Changing a nanobody against a carboxypeptidase regulatory-like domain protein

The starting design is a 120-residue nanobody that sits across the strands, loops and a short helix of its target, a carboxypeptidase regulatory-like domain-containing protein from Pseudomonadota. All structures and binding outcomes here are computed predictions, untested by experiment.

Target: MTAGRRSLACGLAVIIGGLSTPALAHEPILKCVLLDPATVRCRGGYAEGETAQGERLEVIDHADRRLMAGKLGKDGTLTFVRPKGPYYVLFDVGPGHQAIVEHDEISLPRASDRARWVRK

Starting design: EVQLLESGGGEVQPGGSLRLSCAASGFTLLYSRISWYRQAPGKQREWVSVITRGGFTYYAESVKGRFTISRDNAKNTLYLQMSSLRAEDTAVYYCARRLGRLRSGVLNSWGQGTLVTVKP

The predicted pose of the binder on its target:
Amino acid sequence: MTAGRRSLACGLAVIIGGLSTPALAHEPILKCVLLDPATVRCRGGYAEGETAQGERLEVIDHADRRLMAGKLGKDGTLTFVRPKGPYYVLFDVGPGHQAIVEHDEISLPRASDRARWVRK
Amino acid sequence: EVQLLESGGGEVQPGGSLRLSCAASGFTLLYSRISWYRQAPGKQREWVSVITRGGFTYYAESVKGRFTISRDNAKNTLYLQMSSLRAEDTAVYYCARRLGRLRSGVLNSWGQGTLVTVKP
């Protein structure tokens, strides 16, 4: 009678806790459009696709003075009144991790992208 | 390690010209927003000029038409060509890269700067 059929149920090696994945590249991504001549909407996110809800954006003039700041909403966007002069939008999540959109990069969305920006 | 090193300052008579240089190491100037600032004795540091990530240039009103900012991506060097210099242009000149939020130390690499003296 072959009672030795039962093999070992040896547990497996534990995973080394703290596979500190290479620190996630929390690289912020920022895109902005004009909704109309007076209104800017920016969308923030991360390269990994994570939500940026609640993160801070800053609107800054070209002399590096802050014009306003706000938080990204549930849809990852912030909408603000277009500054009269030159500016840029800063999405900064830590040392060395920032995204900037210059005001001269901000225009009406392309027709193919319009629905992504004009939500209802 | 990120460094910015200013050079090219000196003494000049009114109406004269100088070209300042800012050698960058530890990052590429290509696609970077880089500014020139200056600080006259007893005064606060003031913004002079900026070149944006897209290569657009902006100037403080007091220097517009007399100063030209540029960069040489092959040499990783930022320049400020100054002409028609006036006594009020006497200051220590700094280049600065914005690395993040508007807080103490955000505009780092304020090296020693380079002194420009416009003699009467």
């Amino acid at each position: 009678m072959t009672a030795g059929r039962r093999s070992l149920a040896c547990g497996l090696a534990v995973i080394i806790g703290g596979l500190s994945t290479p620190a996630l590249a929390h690289e912020p991504i920022l895109k902005c459009v004009l909704l109309d001549p007076a209104t800017v909407r920016c969308r923030g996110g991360y390269a990994e696709g994570e939500t940026a809800q609640g993160e801070r954006l800053e609107v800054i003039d070209h002399a590096d003075r802050r014009l306003m700041a706000g938080k990204l909403g549930k849809d990852g966007t912030l909408t603000f009144v277009r500054p009269k002069g030159p500016y840029y939008v800063l999405f900064d999540v830590g040392p060395g991790h920032q995204a900037i959109v210059e005001h001269d990069e901000i225009s009406l969305p392309r027709a193919s992208d319009r629905a992504r920006w004009v939500r209802k | 390690e990120v460094q910015l090193l200013e050079s090219g300052g000196g003494e000049v008579q009114p109406g004269g010209s100088l070209r300042l240089s800012c050698a960058a190491s530890g990052f590429t100037l290509l696609y970077s927003r880089i500014s020139w600032y200056r600080q006259a004795p007893g005064k606060q540091r003031e913004w002079v000029s900026v070149i944006t990530r897209g290569g657009f240039t902006y100037y403080a009103e007091s220097v517009k038409g007399r100063f030209t900012i540029s960069r040489d991506n092959a040499k990783n060097t930022l320049y400020l060509q100054m002409s028609s210099l006036r006594a009020e242009d006497t200051a220590v000149y700094y280049c600065a890269r914005r690395l993040g939020r508007l807080r103490s130390g955000v505009l780092n690499s304020w090296g020693q700067g380079t002194l420009v003296t416009v003699k009467p």

Numbering is sequential along each chain rather than by an antibody scheme. The binder's R33, in CDR1, rests against target Y88 and forms a salt bridge with target E102. In CDR2, R53 pairs with target E105, while T52, F56 and Y58 lie on and around the helix. Framework residues Y37 and W47 meet the target loop from H62 to D64. In CDR3, R98 pairs with target D64 and R101 hydrogen bonds to target D92. Each variant is made from the running best, and every change is in the binder.

The first variant is F56L+L99N. F56 lies against target D104, and the backbone of L99, in CDR3, hydrogen bonds to target Q98. The modelled interaction gets stronger, and both changes are carried forward. L56 still meets D104, while N99 only grazes target P95, G96 and Q98. Elsewhere, R53 gains packing with target I100, and R101 engages target V93. The benefit may come from the loops settling differently, but neither change can be credited alone.

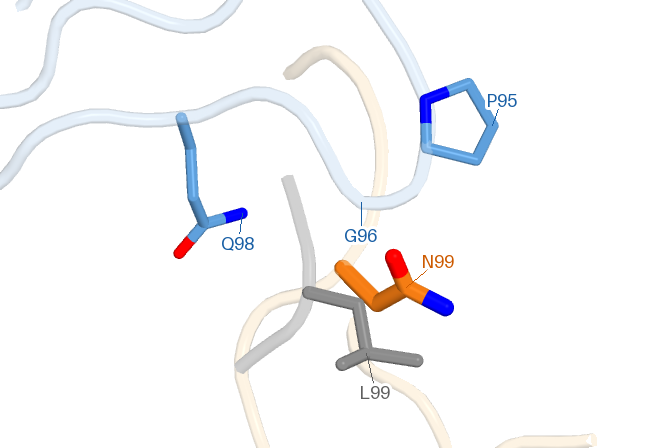
L99N beside target P95, G96 and Q98, with the old side chain gray, the new one orange and target residues blue. Each close-up shows one of several predicted models, with close polar atoms joined by dashes; some don't hold up in repeat predictions, and the text doesn't count them.

L56R+L107R replaces the leucine beside target D104 and a CDR3 leucine with no lasting target contact. The pair is predicted to weaken binding. Both arginines form salt bridges, to target D104 and E58 respectively, but R53 loses its packing with target E102 and R101 lets go of target V93. Salt bridges must repay the cost of stripping water from their charges, so these may gain too little to offset the losses.

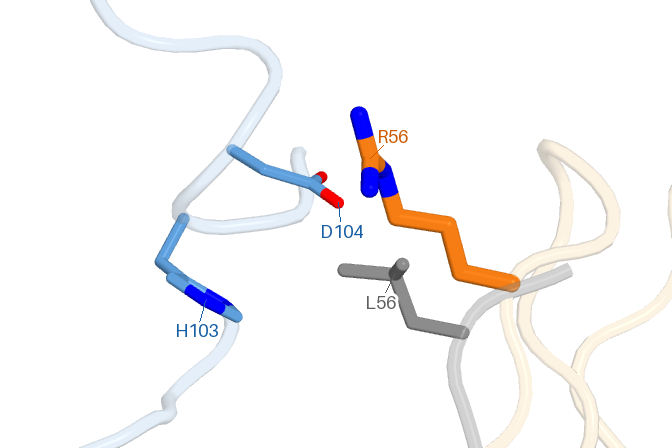
L56R with target H103 and D104.

G100Y+N108H alters CDR3, where G100 brushes target D92, P95 and Q98, and N108 has no consistent partner. Predicted binding becomes much weaker. Y100 lies against target L90, Q98 and I100, and H108 hydrogen bonds to target D64, but the binder's R98 loses its contacts with L90 and Q98. The larger side chains may gain their contacts at that arginine's expense.

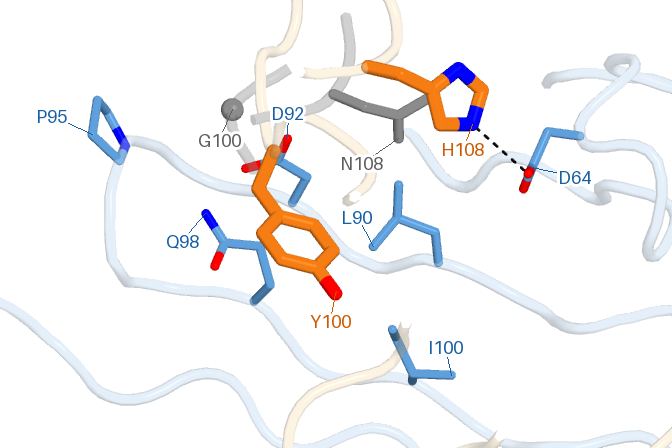
G100Y+N108H among target D64, L90, D92, P95, Q98 and I100.

G100Y+L107R again replaces the glycine near target D92, this time along with the unengaged L107. The modelled interaction gets weaker. Y100 meets target L90, D92 and Q98, R107 finds no stable partner, and R98 again loses its backbone hydrogen bond to target Q98. That recurring loss suggests the tyrosine disturbs the loop, although neither pair isolates it.

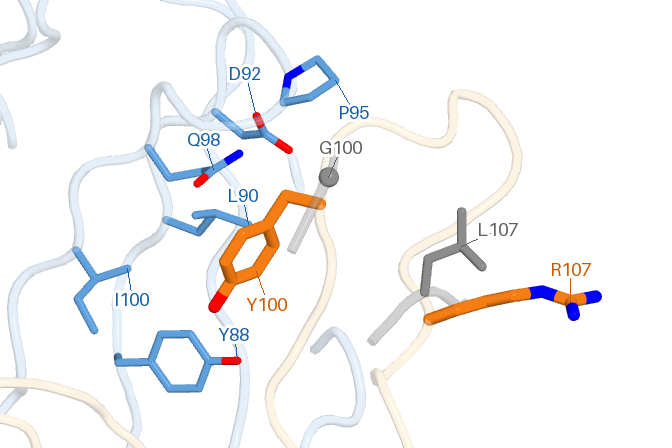
G100Y+L107R with target Y88, L90, D92, P95, Q98 and I100.

L102S shortens a CDR3 leucine that leans on target E58 and hydrogen bonds through its backbone to target R66. This is predicted to strengthen binding greatly, and the running best becomes F56L+L99N+L102S. S102 itself only skims target R56 and R66. Around it, the backbones of G100 and S104 gain hydrogen bonds to target D92 and R66, respectively. A small polar residue probably lets the loop seat better, enough to outweigh R101 losing its hydrogen bond to target V93 and R98 approaching the similarly charged R66.

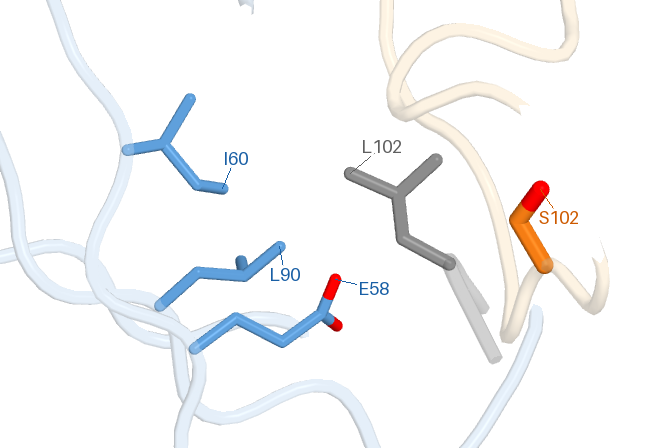
L102S near target E58, I60 and L90.

V50I+G105D changes two lightly engaged residues, V50 in CDR2 near target H62 and G105 in CDR3 near target R66. The modelled interaction is far weaker, and no reliable bound arrangement emerges. Extra bulk or lost glycine flexibility could be responsible, but there are no dependable contacts to explain the result.

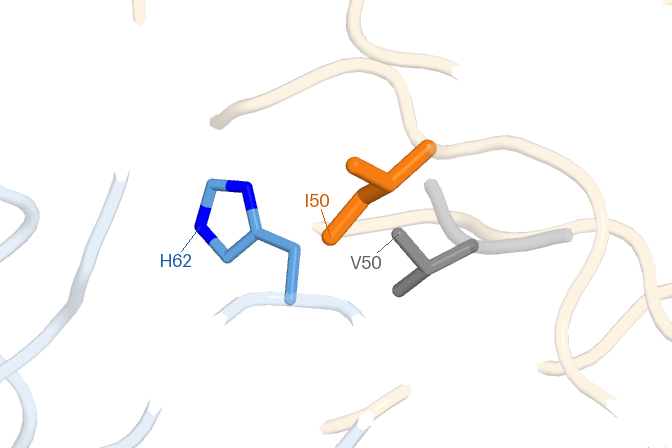
V50I beside target H62.

In the running best, N99 now rests on target P95 and hydrogen bonds to the backbone of target G96. N99D keeps its shape while adding a negative charge. The change is predicted to weaken binding sharply. D99 only grazes target P95 and Q98, and S104 loses its bond to target R66. Aspartate lacks asparagine's side-chain hydrogen bond donor, which may be what holds this part of the loop against the target.

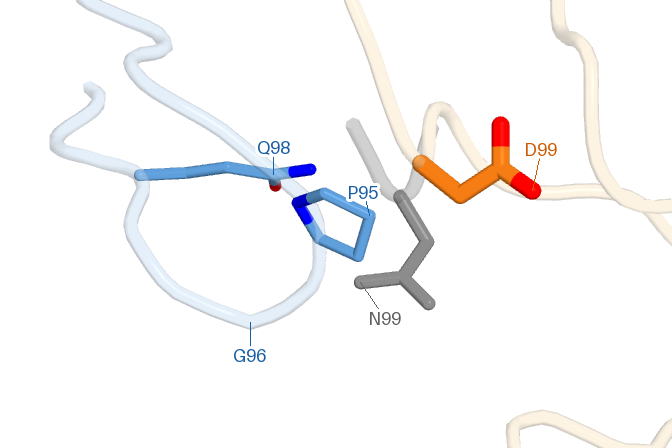
N99D with target P95, G96 and Q98.

N99G removes that same side chain from its place by target P95 and G96. Here too, predicted binding is much weaker. G99 retains just a faint contact with target Q98, while R98 loses its salt bridge to target D92 and G100 its hydrogen bond there. Since glycine adds no charge, losing the asparagine's contacts is the likelier common cause in these two variants.

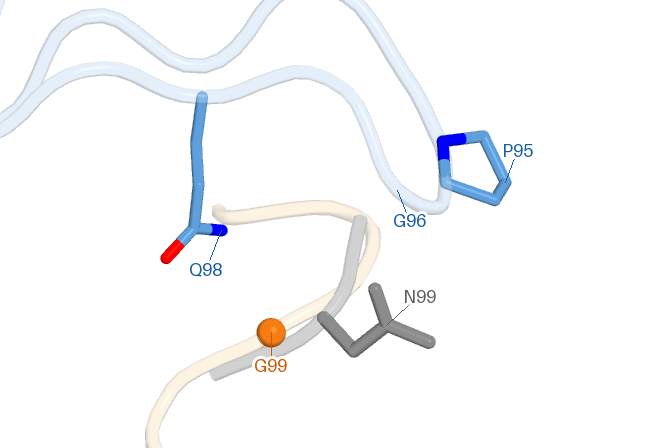
N99G beside target P95, G96 and Q98.

S35P+G100N replaces a CDR1 serine that hydrogen bonds to target D64 and the glycine whose backbone bonds to target D92. The modelled interaction weakens greatly, leaving the nanobody's placement uncertain. Proline removes the hydroxyl and can distort a strand, while asparagine may fit poorly where glycine sat. Either could contribute.

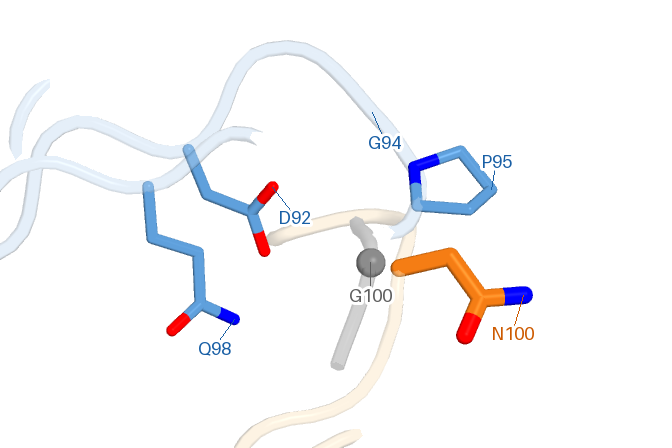
G100N with target D92, G94, P95 and Q98.

In R53T+L107G, the outgoing arginine contacts target I100 and E102 and pairs with E105, while the leucine now touches target D64. Together the changes are predicted to weaken binding substantially. T53 still meets I100 and hydrogen bonds to E102, but the salt bridge is gone and G107 has no steady partner. N99 also releases target P95 and G96. Losses in both loops probably matter, though their shares cannot be separated.

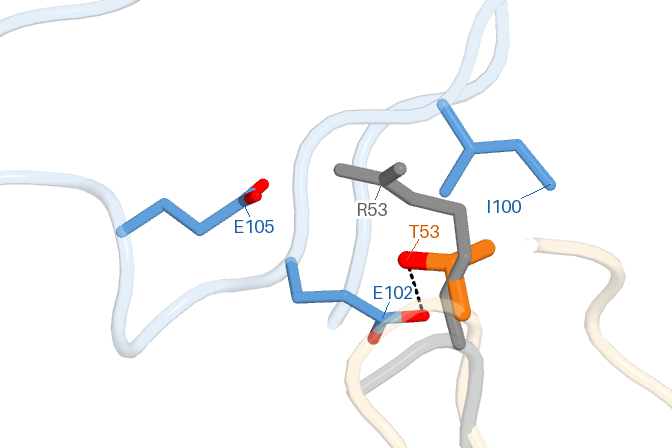
R53T near target I100, E102 and E105.

R33L+N99M puts hydrophobic side chains in place of R33, which engages target Y88 and E102, and N99, which engages target P95 and G96. Computed binding is far weaker, with no trustworthy position for the binder. Leucine cannot form the salt bridge and methionine lacks the amide, so missing polar contacts are a plausible cause.

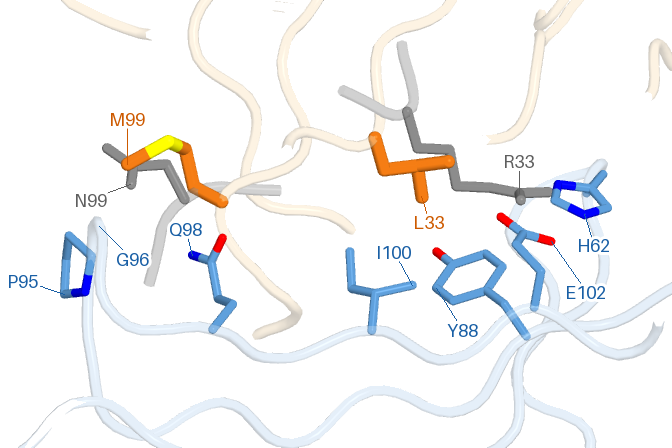
R33L+N99M with target residues including Y88, P95, G96 and E102.

G100Y now appears alone, at the glycine whose backbone bonds to target D92. The modelled interaction gets much weaker. Y100 hydrogen bonds to target Y88 and lies against Y88, L90 and D92. However, its backbone bond disappears, along with the S35 bond to target D64 and the R98 salt bridge to target E58. As the paired variants suggested, a side chain here seems to disrupt more than it contributes.

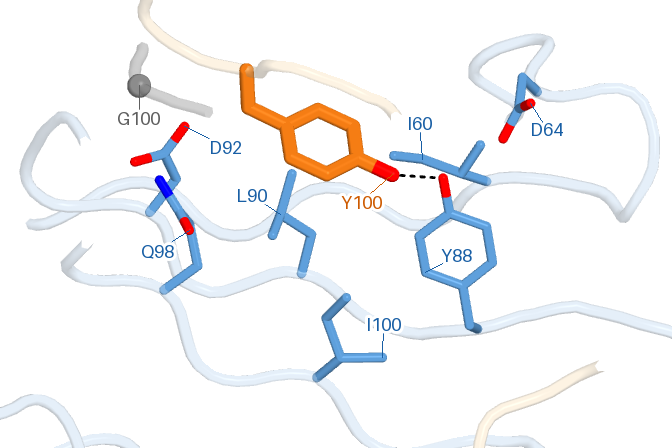
G100Y among target residues including D64, Y88, L90 and D92.

V106G strips the side chain from a CDR3 valine nestled against target I60, D64 and R66. A large weakening of binding is predicted. G106 keeps only a glancing contact with D64, and N99 loses its hold on target P95 and G96. The valine probably provides both local packing and support for the rest of the loop.

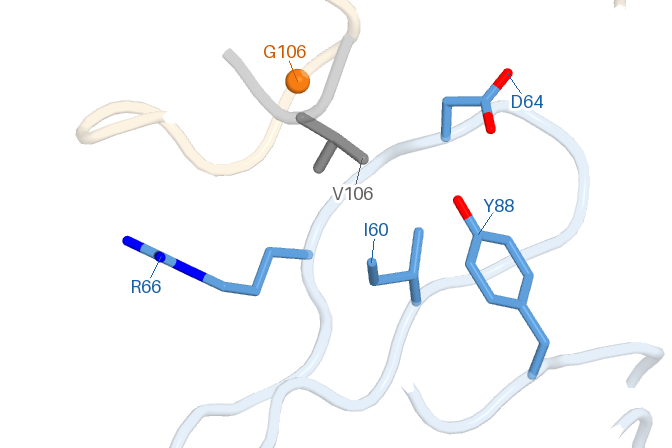
V106G with target I60, D64, R66 and Y88.

R53Q+S104I replaces the arginine spanning target I100, E102 and E105, and the CDR3 serine whose backbone bonds to target R66. The result is a far weaker modelled interaction. The nanobody shifts on the target, Q53 keeps only the I100 contact, and I104 makes no lasting one. Both variants that remove the charge at position 53 fare poorly, which suggests the salt bridge matters, but each includes a second change.

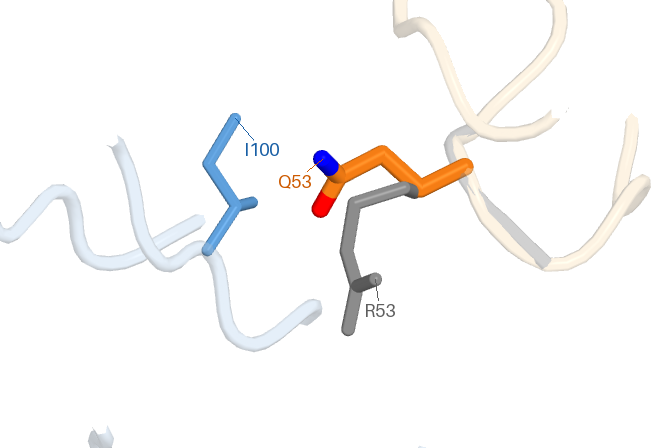
R53Q near target I100, with the old binder laid onto the new pose.

R33Y+R98V exchanges two arginines. R33 meets target Y88 and E102, while R98 now pairs with target E58 and D92 and lies along target L90. The variant is predicted to weaken binding severely, and no convincing complex forms in the model. Removing positive charges that face acidic residues is the likely reason, although neither is tested separately.

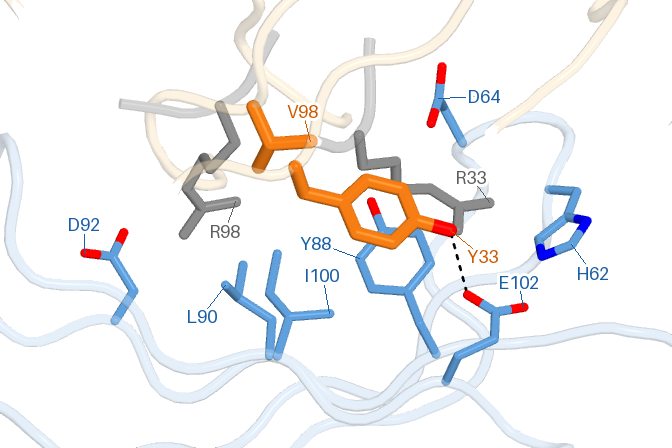
R33Y+R98V with target residues including Y88, L90, D92 and E102.

N99V places a branched, nonpolar side chain where asparagine meets target P95 and G96. The modelled interaction becomes much weaker. V99 scarcely reaches target Q98, G100 loses its bond to target D92, and R101 no longer rests on target V93. With the aspartate and glycine results, this suggests that the neutral amide helps position the neighbouring residues.

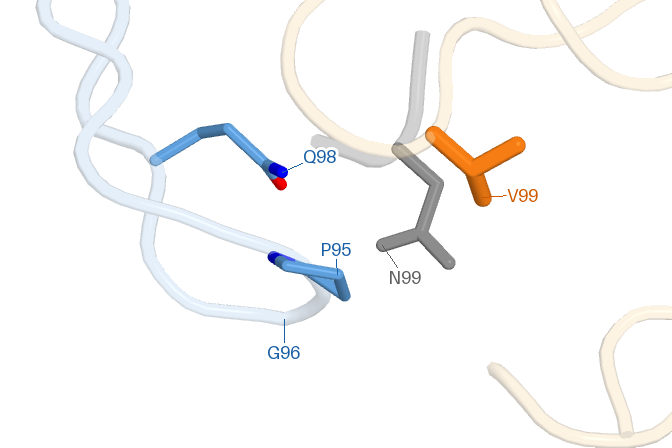
N99V near target P95, G96 and Q98.

The best design overall is F56L+L99N+L102S. It is predicted to bind much more strongly than the starting design, and its interface is modelled with confidence.

Final design: EVQLLESGGGEVQPGGSLRLSCAASGFTLLYSRISWYRQAPGKQREWVSVITRGGLTYYAESVKGRFTISRDNAKNTLYLQMSSLRAEDTAVYYCARRNGRSRSGVLNSWGQGTLVTVKP

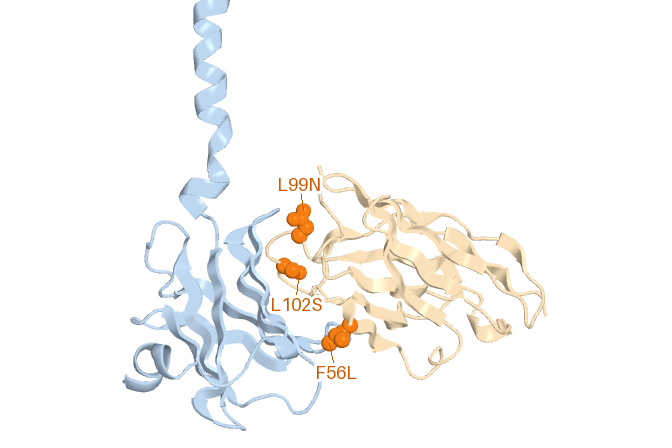
The final complex, with the target pale blue, the binder pale orange and the side chains changed from the start as orange spheres.

Against this largely acidic site, the predictions favor arginines in particular places: binder R33 facing target E102, R53 facing E105, and R98 facing E58 and D92. The evidence for each comes from paired changes, and further arginines added together at 56 and 107 are disfavored. Binder R101 also pairs with target E55, while S35, Y37, W47 and Y58 hold the target loop from H62 to D64, though none of these is changed alone. Leucine is accommodated at 56, beside target D104.

The clearest predicted preferences lie in the binder's CDR3: asparagine at 99 to meet target P95 and G96, glycine at 100 close to target D92, a small serine in place of leucine at 102, and valine at 106 against target I60. The predictions argue against adding bulk at 100, replacing the amide at 99 or emptying position 106. Above all, they favor side chains that let this loop lie against the target, even when those side chains touch little themselves.